A phenylalanine beside a proline marks the site on this target, an HTH domain-containing protein from Haloarchaeobius. Both sit in a loop, near a patch of strand residues and a helix bearing acidic side chains. The binder was a nanobody, numbered here sequentially along its chain. Every binding verdict came from a prediction of the interface, and the structures were likewise computed rather than measured.

Target: MAPTDSHPTDTRTAELWVRSHSPFGAAPERATVLDSLETLEEAGYFDDVAARLWGKRVGLSTMAARTEEGTEILDRVTDFRTWAERNDATIDQFFEKRMMDSQLVNESYLVQELPTLALAEYENGEVVHVAPCIIDGTLQTVEDRVATIEADAEGEIAQRELAPASVR

Starting nanobody: QVQLVEYGGGSVQAGGYLRLSCVASGSLSSDYAVGWYRQAPGKERELVASINYGGNAEYADSVKGRFTISRDNAKNTVYLQMNSLKPEDTAVYYCAAINELRDRPDYWGQGTQVTVSS

Folding the sequences together gives this model.
């Protein structure tokens, strides 16, 4: 029994959101990030890693926002903003809302823009980190966050390997 | 496991046309785009055209206006209409399923030869 594991209900999951883009463009970072997250899942650091596609934007007053997919995306963004507010982080420049004009109906409507890559981490179903974000004026990219997670995971593994055998 | 098979290759004279088809033996999820690649002798394989699940098509500059990619999801088939063919279009043409989450091809066809003579 490891004395450092006092939370039997802790479930750690990750969700990577990826914007669909032209295969003529270069975007090798997403494959590397996903591979790293899946390695962490295989090592038992995450109980589950999911990867999802999203588009560039969702119109907030459109039928797209009312689909199962659109509702899910907008609920995620709401949860991310709640996390950011509670942690004095800023995500607004990566999740901008913009007013768009429709020439067909002569109306303005609001859209939720979405980043090319976003990582959300959950513990017991609640958001505990979102990237990209700005904390204390410092940008944390998805890649920066994955590097931090990998270092944390290595520390947990090293600590377990040094644990006294008497705990067996 | 998905298999991709190309059809429609052959020999034509410059200025001619061909239509290639790529048939998938299994369902591809909406996470996959389909691309046509080509490889001329002694050259690296290059992407020529792609189409995502929603039908958005893109082309290499060397084929814009001459080639048209299209997709029939009900038949699991992607087509490449090649018009105004040139000798430099001579290559083995490969169909690939491109994983949009990982931005890389996961499945390849075996290829079909296209030869354009002067």
């Amino acid at each position: 029994m490891a004395p450092t594991d006092s939370h039997p209900t802790d479930t750690r999951t990750a969700e990577l959101w990826v914007r669909s883009h032209s295969p003529f463009g270069a975007a090798p970072e997403r494959a590397t990030v996903l591979d790293s997250l899946e390695t962490l899942e295989e090592a038992g650091y995450f109980d589950d890693v999911a990867a999802r596609l999203w588009g560039k934007r969702v119109g907030l007053s459109t039928m797209a926002a009312r689909t199962e997919e659109g509702t899910e995306i907008l609920d995620r963004v709401t949860d991310f903003r709640t996390w950011a507010e509670r942690n004095d982080a800023t995500i607004d420049q990566f999740f901008e809302k913009r007013m768009m004009d429709s020439q067909l109906v002569n109306e303005s409507y609001l859209v939720q823009e979405l980043p090319t890559l976003a990582l959300a981490e959950y513990e017991n179903g609640e958001v505990v980190h979102v990237a990209p974000c700005i904390i204390d004026g410092t940008l944390q990219t998805v890649e920066d966050r994955v590097a931090t997670i990998e270092a944390d995971a290595e520390g947990e593994i090293a600590q377990r390997e040094l644990a006294p055998a008497s705990v067996r | 496991q998905v298999q991709l098979v190309e059809y429609g290759g052959g020999s034509v004279q410059a200025g001619g046309y061909l239509r290639l088809s790529c048939v998938a033996s299994g369902s591809l999820s909406s996470d996959y785009a389909v691309g046509w690649y080509r490889q001329a002798p002694g050259k690296e394989r290059e992407l020529v055209a792609s189409i995502n699940y929603g039908g958005n098509a893109e082309y290499a500059d060397s084929v814009k206006g001459r080639f048209t990619i299209s997709r029939d999801n009900a038949k699991n088939t992607v087509y490449l209409q090649m018009n105004s063919l040139k000798p430099e279009d001579t290559a083995v043409y490969y169909c690939a399923a491109i994983n949009e989450l990982r931005d890389r091809p996961d499945y390849w066809g075996q290829g079909t030869q296209v030869t354009v003579s002067s």

Each round edited the parent, the best design up to that point. The first made L101->N in CDR3, where the leucine lay against the target's strand residues V18, A51 and L53. With this edit, the binder was predicted to grip more loosely than the parent. No reliable pose emerged, but a polar amide probably suited this nonpolar patch poorly.

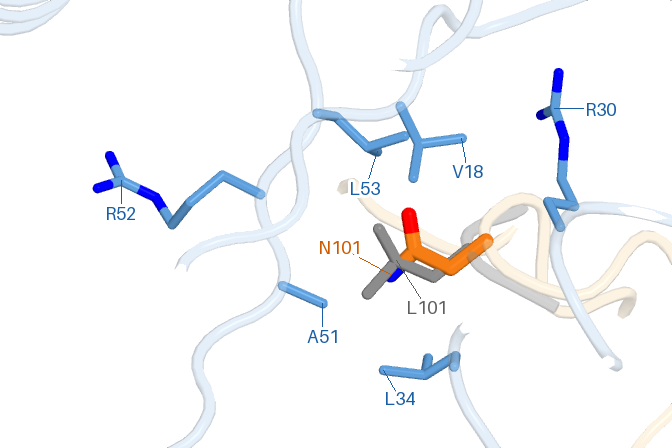
L101->N overlaid on the parent's pose near target V18, A51 and L53, with the old side chain gray, the new one orange and target residues blue. Only one of the repeated predictions is pictured each time, with dashes for its possible hydrogen bonds; a bond that most other predictions lack is treated as absent in the text.

Round 2 made R102->F in CDR3. The arginine formed salt bridges with target D35 and E38 and rested on A31 and L34. The edit produced roughly no net change in predicted binding, and the parent was kept. The nanobody docked differently, however, with F102 against target V58, E69, G70 and I73 and a backbone hydrogen bond to K56. The tie therefore said little about replacing arginine in the original pose.

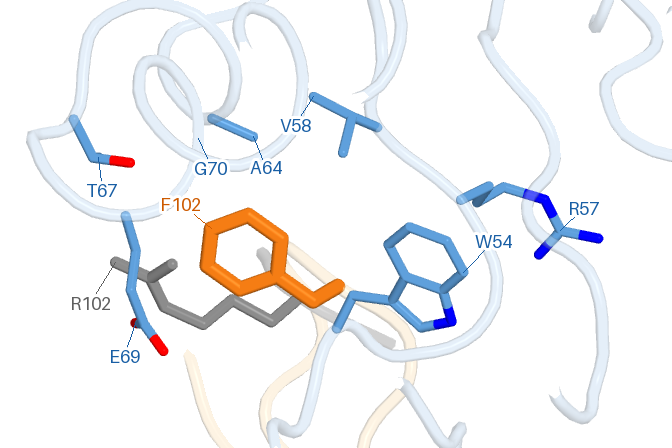
R102->F near target V58, E69 and G70, with the old binder overlaid on the new pose.

Round 3 combined D31->W/D103->Q/R104->E. In CDR1, D31 grazed target L53. In CDR3, D103 hydrogen-bonded to the backbone of target A27 and lay against R30, while R104 brushed A31 and D35. This variant underperformed the parent in modelled binding and had no dependable pose. Placing a glutamate near target D35 may have hurt, but no edit could be singled out.

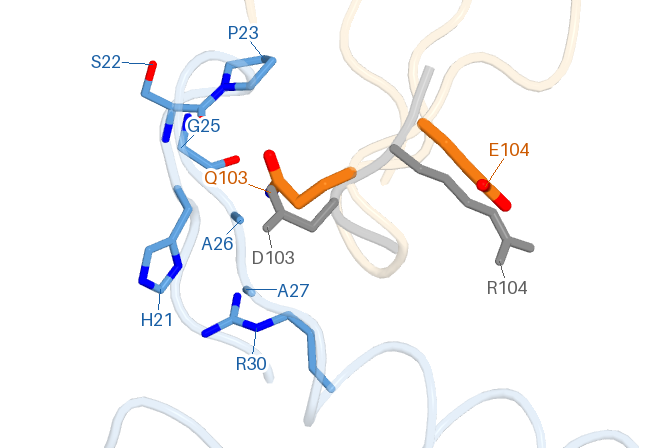
D103->Q/R104->E near target H21, A27 and R30.

Round 4 changed only that CDR1 aspartate at the edge of target L53, with D31->M. Binding was expected to decrease, and the pose was again uncertain. The aspartate's faint contact did not explain the loss.

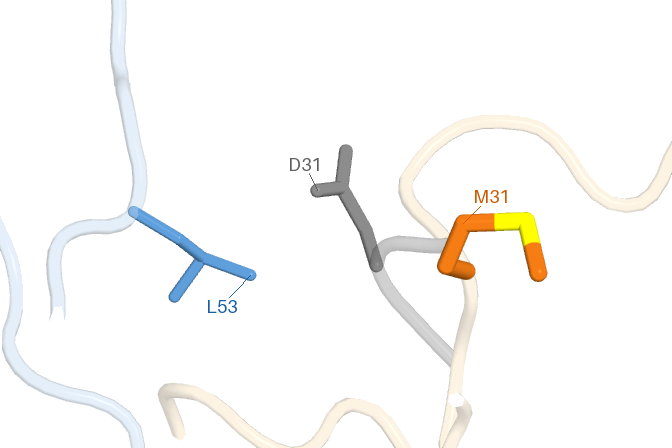
D31->M overlaid on the parent's pose beside target L53.

Round 5 made E100->S in CDR3. The glutamate hydrogen-bonded to target S20, had a backbone hydrogen bond with R30 and leaned on L53. The complex was predicted to hold about as well as before, and the parent stayed. Without a trustworthy pose, this was weak evidence that the glutamate was dispensable.

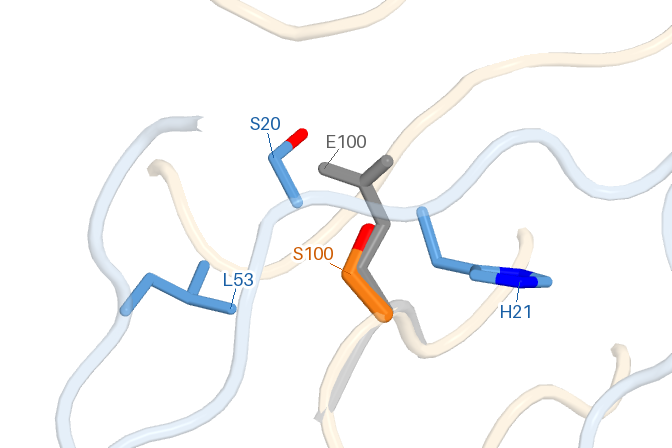
E100->S near target S20, H21 and L53.

Round 6 made Y59->A in CDR2, where the tyrosine only skimmed the target's loop phenylalanine, F24. The edit improved predicted binding and was carried forward. Alanine skimmed F24 too, while binder D103 traded its hydrogen bond to the target's A27 backbone for a salt bridge with R30. The benefit may have been indirect, since the local contacts did not account for it.

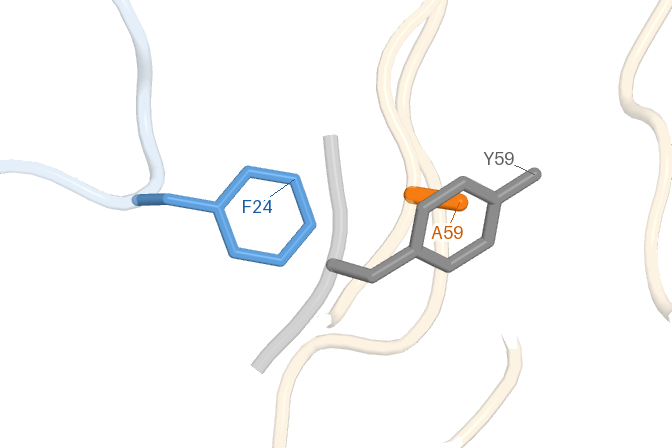
Y59->A beside target F24.

Round 7 shortened the neighbouring CDR2 acid with E58->D. The glutamate hydrogen-bonded to target S22 and sat against F24. Once edited, the binder was predicted to grip more tightly, and it became the parent. Aspartate kept both contacts and also packed against S22, suggesting that the shorter side chain fitted the loop more snugly.

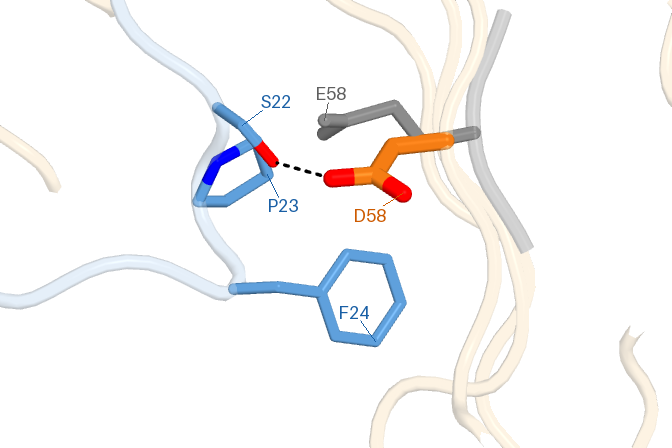
E58->D against target S22, P23 and F24.

Round 8 introduced G54->D/N56->D/L101->F. The two CDR2 residues had no consistent contact with the target, while L101 covered its V18, A51 and L53. Together the edits produced a predicted gain, and all three were kept. F101 covered the same patch and extended to target L34 and R52. D54 made a backbone hydrogen bond to target S20 and met G55, whereas D56 still had no steady partner. Binder N52 also gained packing and a hydrogen bond at target H21, and binder Y53 settled against S20. Either the broader ring or the closer CDR2 could have helped.

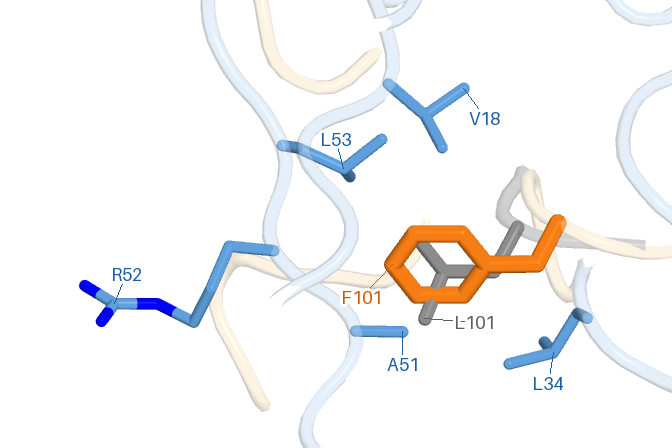
L101->F among target V18, L34, A51, R52 and L53.

Round 9 made S50->L in CDR2, where the serine rested on target P23. The variant fell far short of the parent in modelled binding. Leucine still touched P23, but binder N52 lost its hydrogen bond to the target's H21 backbone, and binder Y53 came off target S20 and L53. New bonds from binder E100 and D103 to target R30 did not compensate. The extra bulk probably pushed CDR2 out of place.

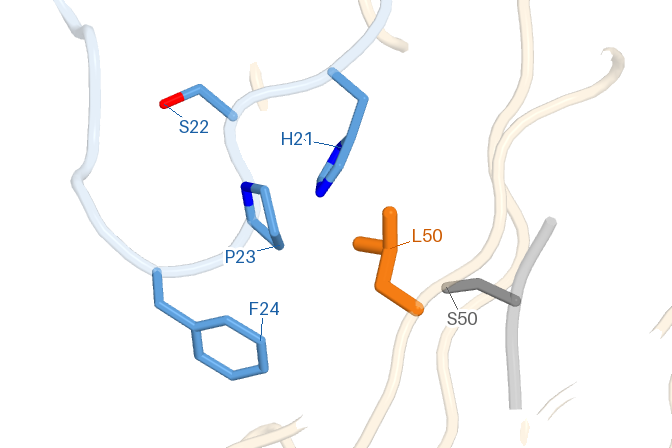
S50->L beside target H21, S22, P23 and F24.

Round 10 reverted one edit, F101->L, removing the ring that spanned the target's strand patch and L34. Binding was expected to decrease. Leucine retained target V18, A51 and L53 but missed L34 and R52. This isolated a contribution from phenylalanine, most likely its wider coverage.

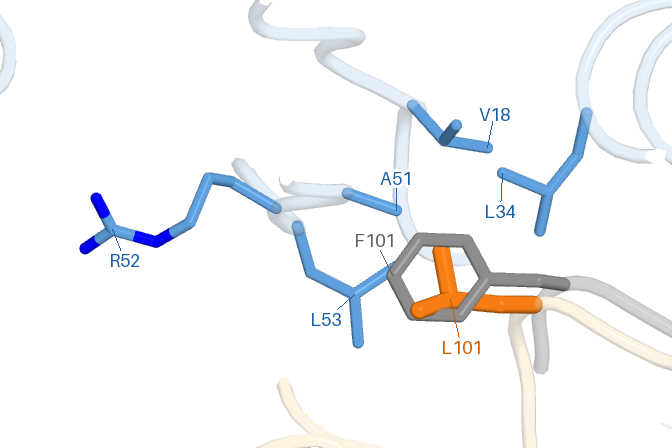
F101->L among target V18, L34, A51, R52 and L53.

Round 11 made I98->V in CDR3, trimming another side chain that lay on target P23. The modelled complex weakened. Valine still reached the proline, and binder A33 now touched it as well, but the smaller side chain probably filled the space less well.

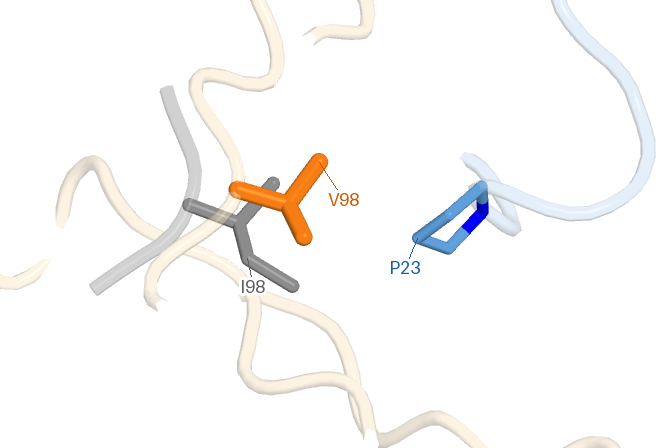
I98->V against target P23.

Round 12 made F101->W, enlarging the ring that lay on target V18, L34, A51, R52 and L53. This sharply reduced predicted binding. Tryptophan kept V18, L34 and A51 but lost R52 and L53. With leucine also inferior, the patch appeared to favor a particular size and shape, which the indole overshot.

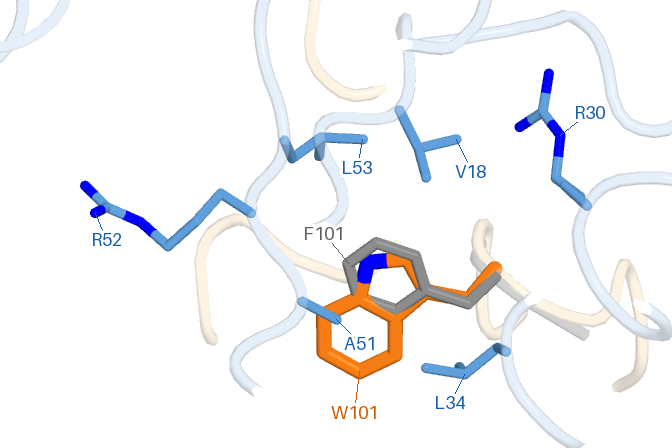
F101->W near target V18, L34, A51, R52 and L53.

Round 13 made R102->Q. In this parent the arginine paired with target D35 and E38 and touched L34. The edited binder was predicted to hold on far more loosely, and no credible pose was found. Neutral glutamine cannot form those salt bridges, which likely anchored this pose; the earlier phenylalanine had stayed level only in a different one.

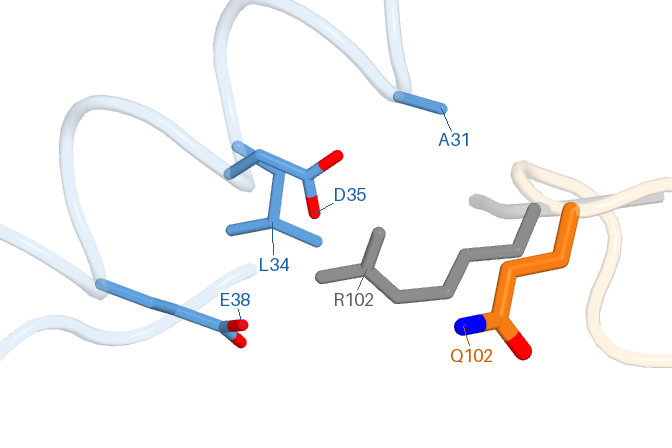
R102->Q overlaid on the parent's pose near target L34, D35 and E38.

Round 14 combined D58->E/F101->L/D103->N. D58 engaged target S22 and F24, F101 filled the nonpolar patch, and D103 now hydrogen-bonded to target H21 and the A27 backbone. The set produced a large predicted loss. E58 kept its hydrogen bond to target S22 but no longer packed there, L101 missed L34 and R52, and N103 bonded to the G25 backbone instead. Binder N52 and D54 also lost hydrogen bonds to the target loop. Both reversions restored residues that had already fared worse, so the cost of D103->N remained unknown.

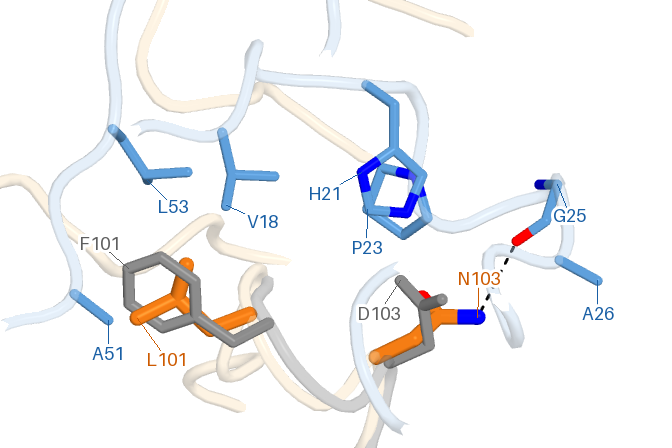
F101->L/D103->N near target V18, H21, G25, A51 and L53.

Round 15 made S50->H/F101->L/R102->N, replacing the serine on target P23, the ring on the nonpolar patch and the arginine paired with D35 and E38. The variant badly underperformed the parent in computed binding and yielded no convincing pose. Crowding, reduced coverage and lost charge were all plausible causes, but their shares could not be separated.

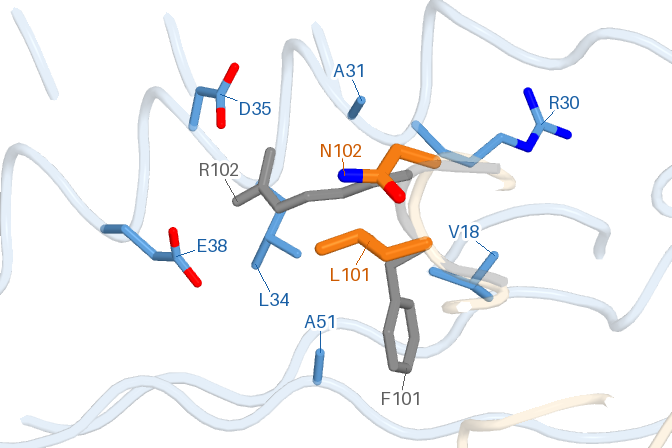
F101->L/R102->N overlaid on the parent's pose near target V18, L34, D35 and E38.

The best design overall came from round 8 and carried G54->D/N56->D/E58->D/Y59->A/L101->F. It was predicted to bind far better than the starting nanobody, with a confidently modelled interface.

Final nanobody: QVQLVEYGGGSVQAGGYLRLSCVASGSLSSDYAVGWYRQAPGKERELVASINYDGDADAADSVKGRFTISRDNAKNTVYLQMNSLKPEDTAVYYCAAINEFRDRPDYWGQGTQVTVSS

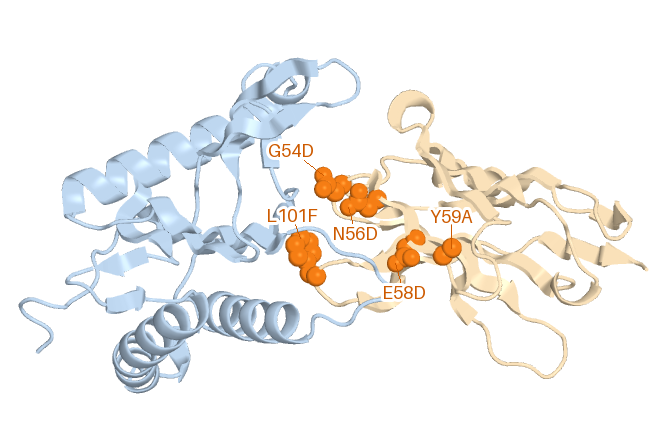
The final complex, with the target pale blue, the binder pale orange and side chains that differ from the start as orange spheres.

The predictions favored a binder that held three neighbouring features of the target. On the patch formed by V18, L34, A51, R52 and L53, they preferred phenylalanine at binder position 101: leucine covered less, tryptophan fitted poorly, and asparagine did worse than leucine. Opposite target D35 and E38, they favored keeping arginine at 102 and avoiding a neutral amide.

Along the target loop from S20 to F24, they favored a close fit, with a small serine at binder position 50, isoleucine over valine at 98 and aspartate over glutamate at 58. Alanine beat tyrosine at 59, and methionine was disfavored at 31, both for unclear reasons. Binder N52, Y53, D54, E100 and D103 supplied hydrogen bonds to the loop, and framework L47 and A60 lay against target F24, though none of these was shown individually to be essential. Added bulk at 50 or 101 was among the costliest changes in the models.